# Changing a nanobody against the pyocin activator protein PrtN

Target, PrtN: MKIDTATALLIKYQTPTPLLTEVAQQYFPHIAERELKGRAARQDLPFPVFKIDKSKKAPYYVHLSALAAWIDKQQKAAENDFSAFS

Starting nanobody: QVQLQESGGGLVQAGGSLRVSCAASGRSIRSLIVAWFRQAPGKEREFLAAMLLFDNTSYGDSVRGRFTISRDYAKNSVDLQLDGLRPEDTAVYYCAAQALPLDAGSSRRKLYWGQGTQVTVSS

Co-folded model of the target and the binder:
């Protein structure tokens, strides 16, 4: 009936490991790229990110399955909050 | 950061239909979870419907089957189609939105409210 979140993300990004900056543009457009990279470097994001190359200039990537799990958790919490407001 | 503006309310005869819209500015609706509520005089606010990410929807029991929530990406809005309206549906209709937080924990999500739009259903 509904496509699960991980499948939907895979269809959208065509890779199980998209760039962090592409994901953030879609879901966290309010966070400046410099702040996002800083959080990634400190491991201060609620989902894991990684580099393929150790260089400081190398981009960060996201595992879609981990991102999907985090999104599902936030949506369930928001749904519960909305229901509690009635 | 995020501002919501409702529109589309008005006066309608019983059995009629209206479409109310919740236009967001400051952020794409793709990154928002948007819900519709209503409040009639002397009553508590009632949850009607939510548009979750990836087109998932949730409906309150009292309106299931009569109201339909949808997105309009071109207008950056979340709309609620109100069908089969009854005098009991007379209320101010509000939208609310939550943005996904980067921080863990649901208690820290920021909530944004619109100003409301009046729907009046005459018998």
């Amino acid at each position: 009936m509904k496509i699960d979140t991980a499948t939907a993300l895979l269809i959208k990004y065509q890779t199980p490991t998209p760039l962090l900056t592409e994901v953030a543009q879609q879901y966290f457009p309010h966070i400046a790229e410099r702040e996002l990279k800083g959080r990634a470097a400190r491991q201060d994001l609620p989902f894991p990110v990684f580099k393929i190359d150790k260089s400081k200039k190398a981009p960060y990537y996201v595992h879609l399955s981990a991102l999907a799990a985090w999104i599902d958790k936030q949506q369930k919490a928001a749904e519960n909050d909305f229901s509690a407001f009635s | 950061q995020v501002q919501l503006q409702e529109s589309g309310g008005g006066l309608v005869q019983a059995g009629g239909s209206l479409r109310v819209s919740c236009a967001a500015s400051g952020r794409s609706i793709r990154s928002l979870i948007v819900a519709w509520f209503r409040q009639a005089p002397g009553k508590e606010r009632e949850f009607l419907a939510a548009m979750l990410l990836f087109d998932n929807t949730s409906y309150g029991d009292s309106v299931r089957g009569r109201f339909t929530i949808s997105r309009d990406y071109a207008k950056n809005s979340v709309d609620l189609q109100l069908d089969g309206l009854r005098p009991e549906d007379t209320a101010v209709y509000y939208c609310a939105a939550q943005a996904l937080p980067l921080d863990a924990g649901s208690s820290r999500r920021k909530l944004y409210w619109g100003q409301g739009t009046q729907v009046t259903v005459s018998s």

The site is largely helical. It includes an exposed stretch of the target from Trp70 to Phe85, a patch around Leu9 and Tyr27, and the area near Arg39. Residues are numbered sequentially along each chain, without an antibody numbering scheme.

All structures and binding outcomes here are computed, and none has been checked by experiment. Each candidate is compared with its parent, the best design up to that point.

## R27Y/L100E

Binder Arg27 in CDR1 rests against target His30, and Leu100 in CDR3 against target Trp70 and Gln74. What happens with tyrosine and glutamate in their places?

Binding is predicted to weaken, and no reliable pose emerges. A charge beside the tryptophan ring may be costly, but either change could be responsible.

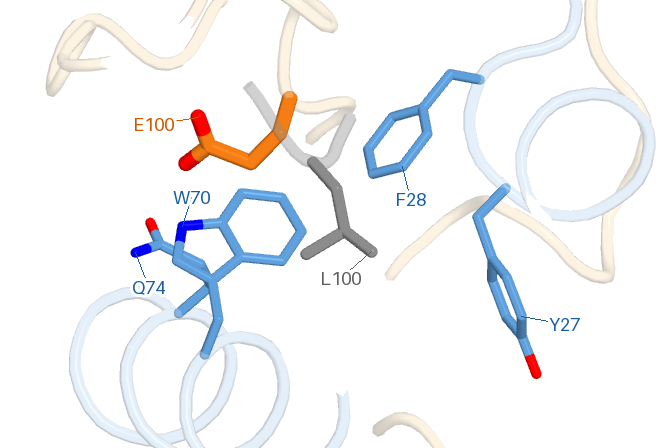
L100E overlaid on the parent's pose near target Trp70 and Gln74, with the old side chain gray, the new one orange and target residues blue. Each close-up shows one of several predicted models, with close polar atoms joined by dashes; the discussion ignores those that don't recur across predictions.

## L53I/S58V

In CDR2, Leu53 touches target Ile71 and Gln75, with a backbone hydrogen bond to the latter, while Ser58 hydrogen-bonds to target Glu79. How do two β-branched side chains fare?

The pair is predicted to weaken binding, leaving the pose uncertain. Valine cannot keep serine's hydrogen bond and isoleucine may fit differently, though their effects cannot be separated.

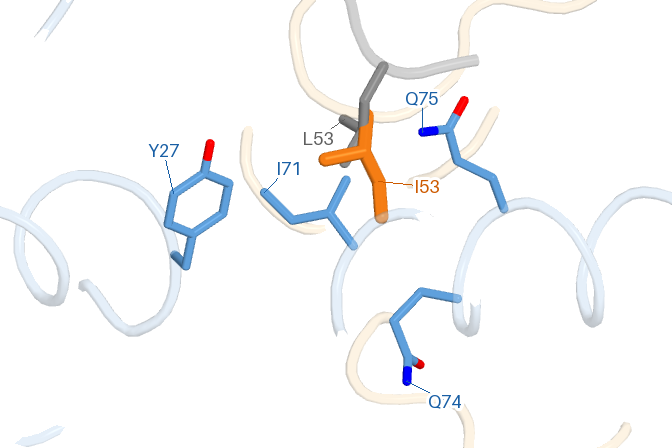
L53I beside target Ile71, Gln74 and Gln75.

## F54N/R109G

Phe54 in CDR2 sits among target Thr5, Ala8, Leu9, Tyr27 and Ile71. Arg109 in CDR3 forms a salt bridge with target Asp81. What do smaller residues do here?

Predicted binding weakens, with no dependable pose. Losing the ring from a hydrophobic patch, losing the charge pair, or both could explain it.

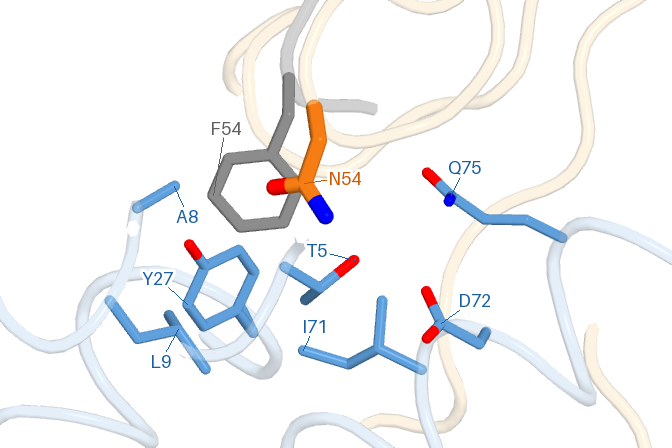
F54N overlaid on the parent's pose among target Thr5, Ala8, Leu9, Tyr27 and Ile71.

## L111Y

Leu111 in CDR3 lies against target Phe85. How does tyrosine compare?

It is predicted to strengthen binding, and this candidate becomes the parent. Tyr111 keeps the Phe85 contact while packing against target Asp81 and hydrogen-bonding to it. A ring with a hydroxyl probably suits these aromatic and acidic neighbors. Elsewhere, binder Ala104 gains contact with target Asp44.

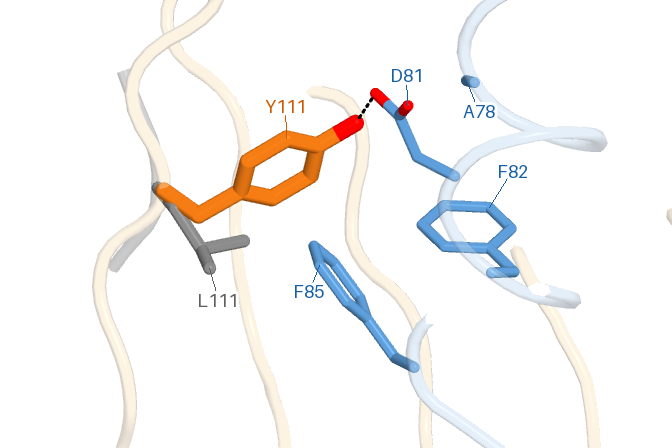
L111Y beside target Asp81, Phe82 and Phe85.

## L53N

In the new parent, Leu53 touches target Gln74 and Gln75 and retains its backbone hydrogen bond. What does a polar residue of similar size do?

Asparagine is predicted to weaken binding sharply, and the pose becomes unreliable. Together with the earlier isoleucine candidate, this suggests that both leucine's shape and its nonpolar surface may matter.

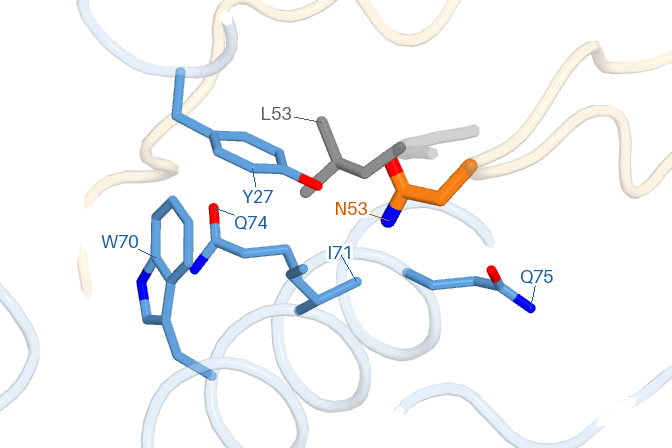
L53N near target Ile71, Gln74 and Gln75.

## R109F

Binder Arg109 lies along target Ala77 and pairs with Asp81. What if phenylalanine takes over?

The model predicts weaker binding. Phe109 only grazes target Gln74, so the salt bridge appears to be lost with little packing in return.

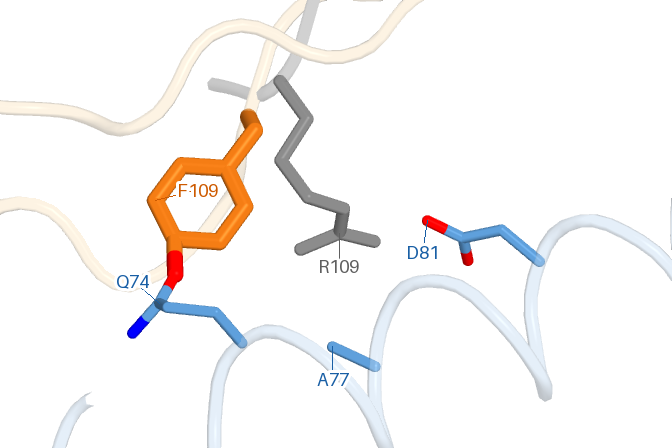
R109F near target Gln74, Ala77 and Asp81.

## D103W

Asp103 in CDR3 makes a salt bridge with target Arg39. How does tryptophan affect things?

Predicted binding is about the same, and the parent stays. Trp103 packs against Arg39, while binder Ala104 loses touch with target Asp44. Contact between the ring and the arginine may offset the missing charge pair.

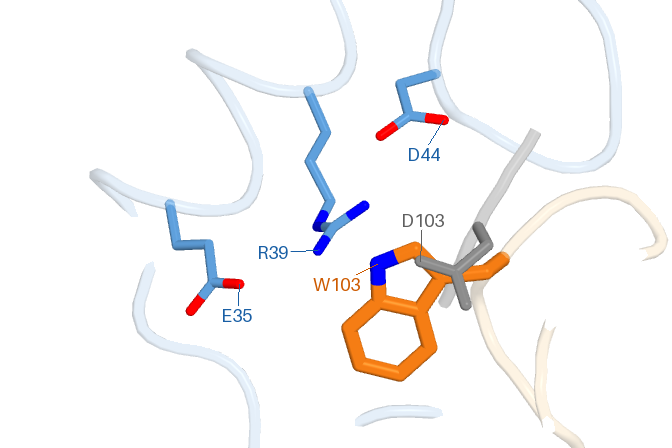
D103W near target Glu35, Arg39 and Asp44.

## R27E/R109Y

Binder Arg27 touches target His30, and Arg109 engages target Ala77 and Asp81. What follows from replacing both?

Binding is predicted to weaken greatly, with no trustworthy pose. Losing the Asp81 salt bridge probably contributes, as with phenylalanine, but the share due to the charge reversal at binder position 27 is unknown.

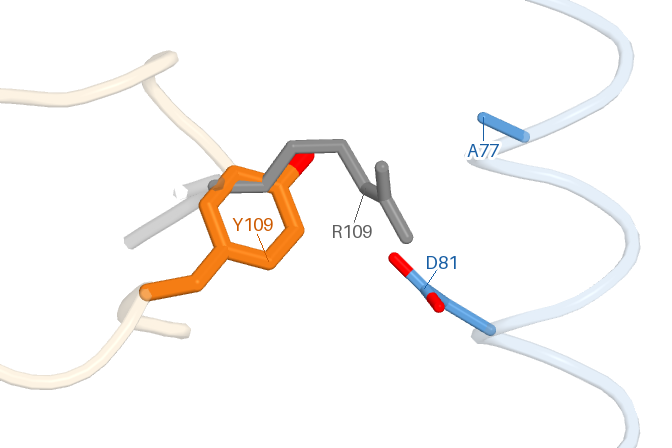
R109Y overlaid on the parent's pose beside target Ala77 and Asp81.

## S58Y

Binder Ser58 now only brushes target Glu79. What difference does a longer side chain make?

Tyrosine leaves predicted binding essentially unchanged and is not kept. It packs against Glu79, while the contact between binder Ala104 and target Asp44 disappears. Bulk alone seems to offer little beside this acid.

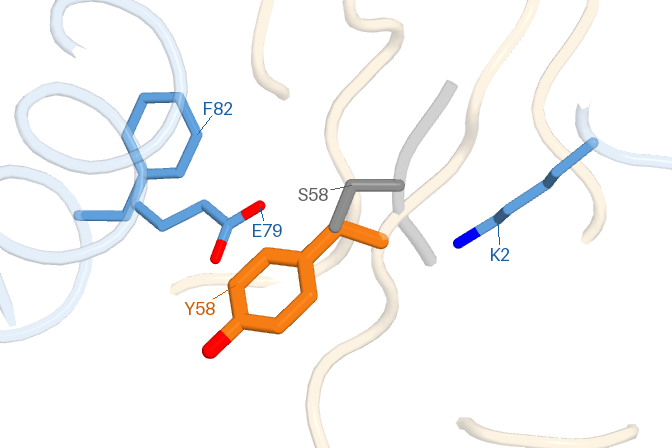
S58Y near target Lys2, Glu79 and Phe82.

## S31Y

Ser31 in CDR1 makes only glancing contact with target Gln26, Tyr27, Pro29 and His30. How does tyrosine fare here?

It is predicted to strengthen binding greatly and joins L111Y in the parent. Tyr31 packs against target Gln26 and Tyr27, probably covering surface that serine could hardly reach. Binder Leu100 also gains contact with target Ile71, and Leu102 with target Phe47, while binder Asn56 hydrogen-bonds to the backbone of target Ile3.

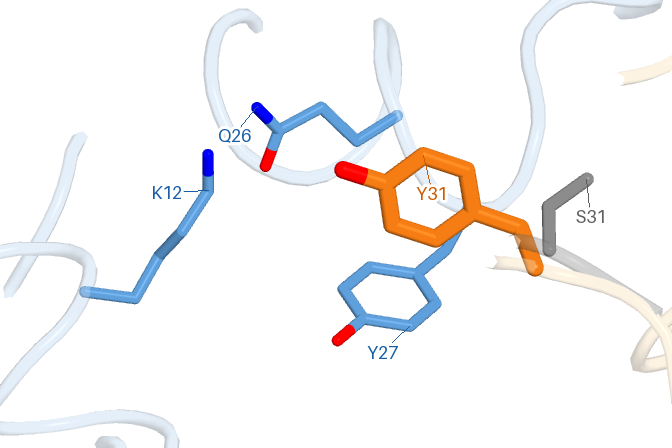
S31Y near target Lys12, Gln26 and Tyr27, with the old binder overlaid on the new pose.

## Y31R/S106T

Binder Tyr31 rests on target Gln26 and Tyr27, whereas Ser106 in CDR3 has no consistent partner. What do arginine and threonine bring?

Together they are predicted to weaken binding substantially. Neither holds a lasting target contact, and binder Arg27, Leu100 and Leu102 lose target Pro29, Ile71 and Phe47, respectively. The missing ring is the likelier cause, although this pair does not isolate it.

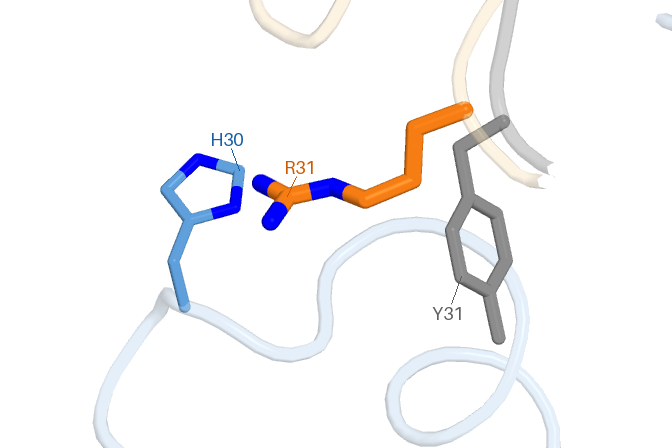
Y31R near target His30, with the old binder overlaid on the new pose.

## A104R

Ala104 in CDR3 touches target Asp44. What happens with a positive charge next to that acid?

Predicted binding falls steeply, and no convincing pose is found. Despite the complementary charge, a long side chain may not fit without disturbing the loop.

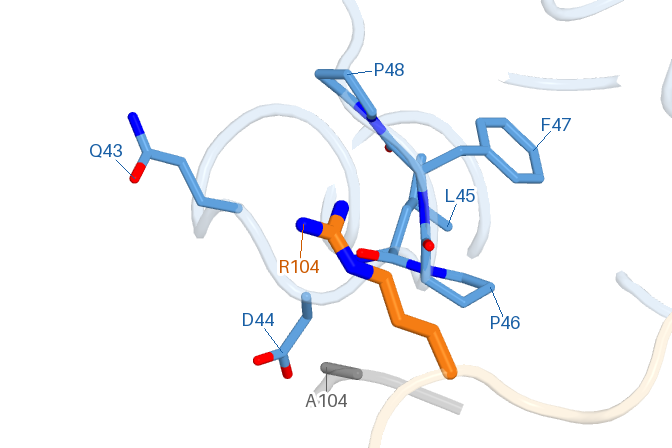
A104R overlaid on the parent's pose near target Gln43, Asp44, Leu45 and Pro46.

## A35L/A104K

Ala35, at the end of CDR1, contacts target Phe82, and Ala104 contacts target Asp44. What comes of enlarging both?

The candidate is predicted to weaken binding severely. Lys104 touches target Leu45 and hydrogen-bonds to the Gln43 backbone, while Leu35 just skims target Ala78. Binder Ile33 and Ala50 lose Phe82, and binder Phe47 loses its backbone hydrogen bond with target Ser86. Leucine may crowd Phe82 out, but the arginine result makes lysine suspect too.

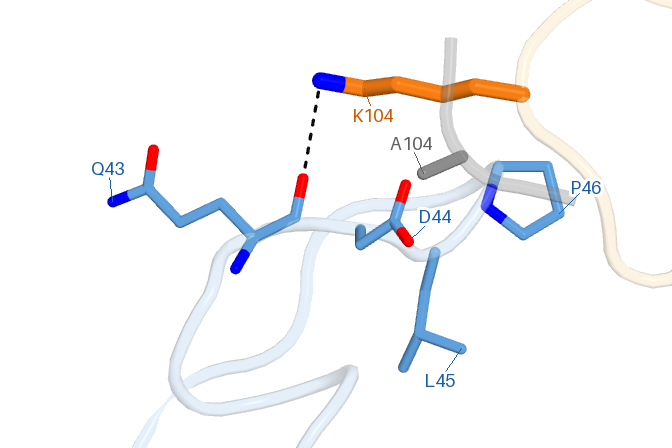
A104K near target Gln43, Asp44, Leu45 and Pro46.

## L52Y/S58R

In CDR2, Leu52 packs against target Glu79, and Ser58 hydrogen-bonds to it in the current parent. How do tyrosine and arginine compare?

They are predicted to strengthen binding, and both are carried forward. Tyr52 spans target Gln75, Glu79 and Phe82, while Arg58 lies against Glu79 and forms a salt bridge. Binder Arg27 also gains a hydrogen bond to target His30, and Leu102 a contact with target Arg39. Broader packing and charge pairing may both help, but neither change is tested alone.

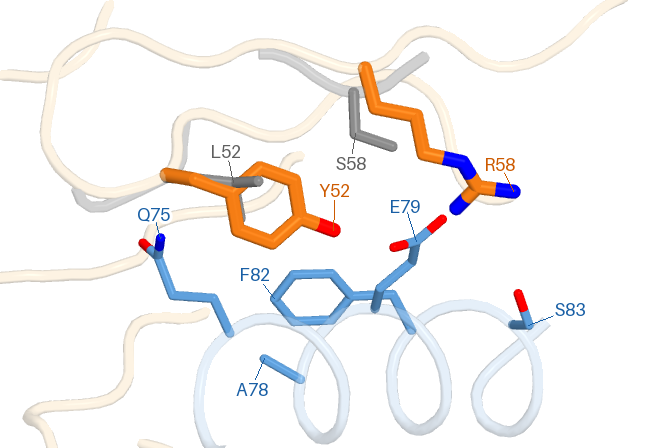
L52Y/S58R beside target Gln75, Glu79 and Phe82.

## Q98R/D103H

In CDR3, Gln98 lightly touches target Gln74, Ala78 and Asp81, and Asp103 pairs with target Arg39. What is the effect of arginine and histidine?

Much weaker binding is predicted. Arg98 hydrogen-bonds to target Gln74 and His103 to target Asp44, with further contacts appearing elsewhere. However, binder Tyr31 loses its hydrogen bond to target Lys12 and its packing on Gln26, and binder Arg27 its bond to target His30. Since tryptophan was tolerated at binder position 103, the lost salt bridge seems an incomplete explanation, and the binder may have shifted.

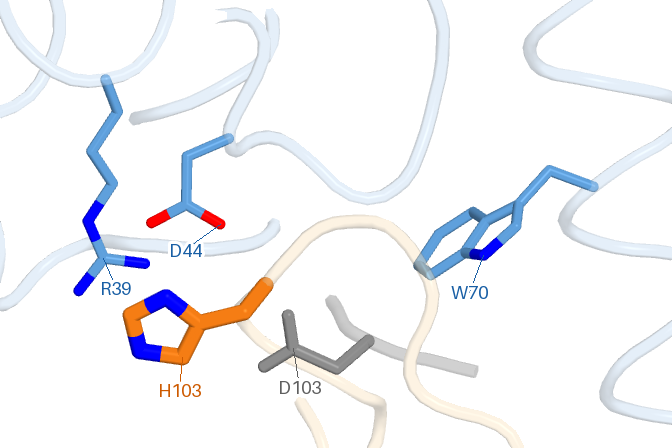
D103H near target Arg39, Asp44 and Trp70.

## Y31S

Binder Tyr31 now packs against target Lys12, Gln26 and Tyr27, hydrogen-bonding to Lys12 and Gln26. What does restoring serine do in this setting?

The reversal is predicted to weaken binding markedly, so tyrosine stays. Ser31 reaches only target Tyr27. Binder Leu100 loses target Ile71, although Ala104 gains target Leu45. This single change supports the idea that tyrosine's reach helps seat the wider interface.

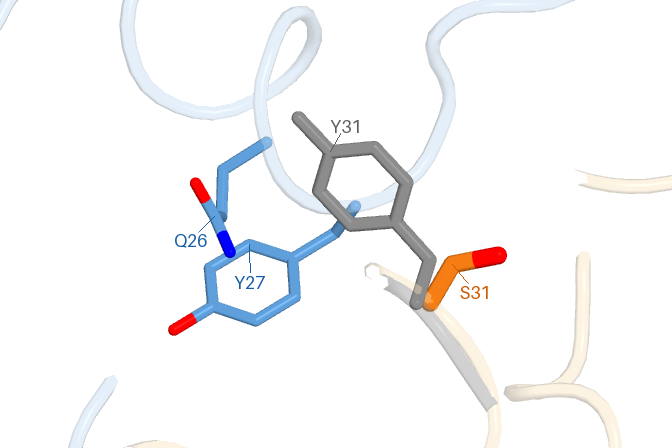
Y31S near target Gln26 and Tyr27, with the old binder overlaid on the new pose.

## The final design

The best design overall carries S31Y/L52Y/S58R/L111Y. Its interface is modelled with confidence, and it is predicted to bind much more strongly than the starting nanobody.

Final nanobody: QVQLQESGGGLVQAGGSLRVSCAASGRSIRYLIVAWFRQAPGKEREFLAAMYLFDNTRYGDSVRGRFTISRDYAKNSVDLQLDGLRPEDTAVYYCAAQALPLDAGSSRRKYYWGQGTQVTVSS

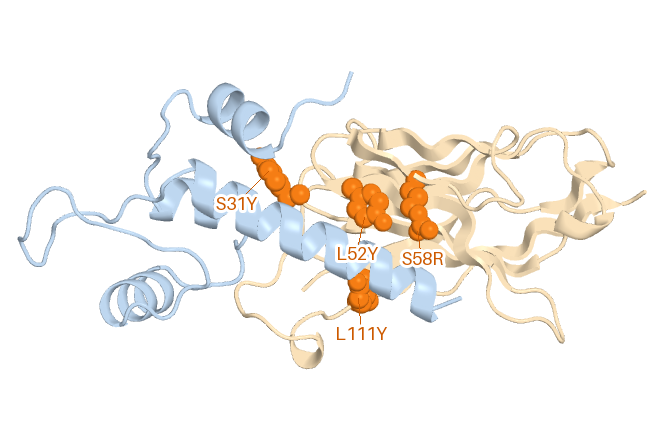
The whole final complex, with the target pale blue, the binder pale orange and side chains that differ from the start as orange spheres.

## What PrtN wants from a binder

The predictions favor a hydrophobic cradle for target Phe82 and Phe85, formed by binder Ile33, Ala35, Phe37, Phe47, Ala50 and Trp113. Binder Phe54 covers the patch around target Leu9, Leu53 lies on target Gln75, and Leu100 and Leu102 fill in around target Ile71 and Phe47, respectively. Of these binder positions, only 53 is changed alone, so the others rest on modelled contacts or paired changes.

Tyrosine is favored where it can both pack and hydrogen-bond, above all at binder position 31, facing target Lys12, Gln26 and Tyr27, and also at 111, facing target Asp81 and Phe85. The target's acids suit arginine partners: Arg109 for Asp81 and, in combination with Tyr52, Arg58 for Glu79. Opposite target Arg39, binder position 103 accepts either aspartate or tryptophan.

The predictions argue against asparagine at binder position 53, removing Tyr31 or Arg109, and long basic side chains at 104. More tentatively, they favor retaining binder Arg27 and Gln98 and keeping position 35 small. New contacts appear to be worth little when they displace those that hold the pose.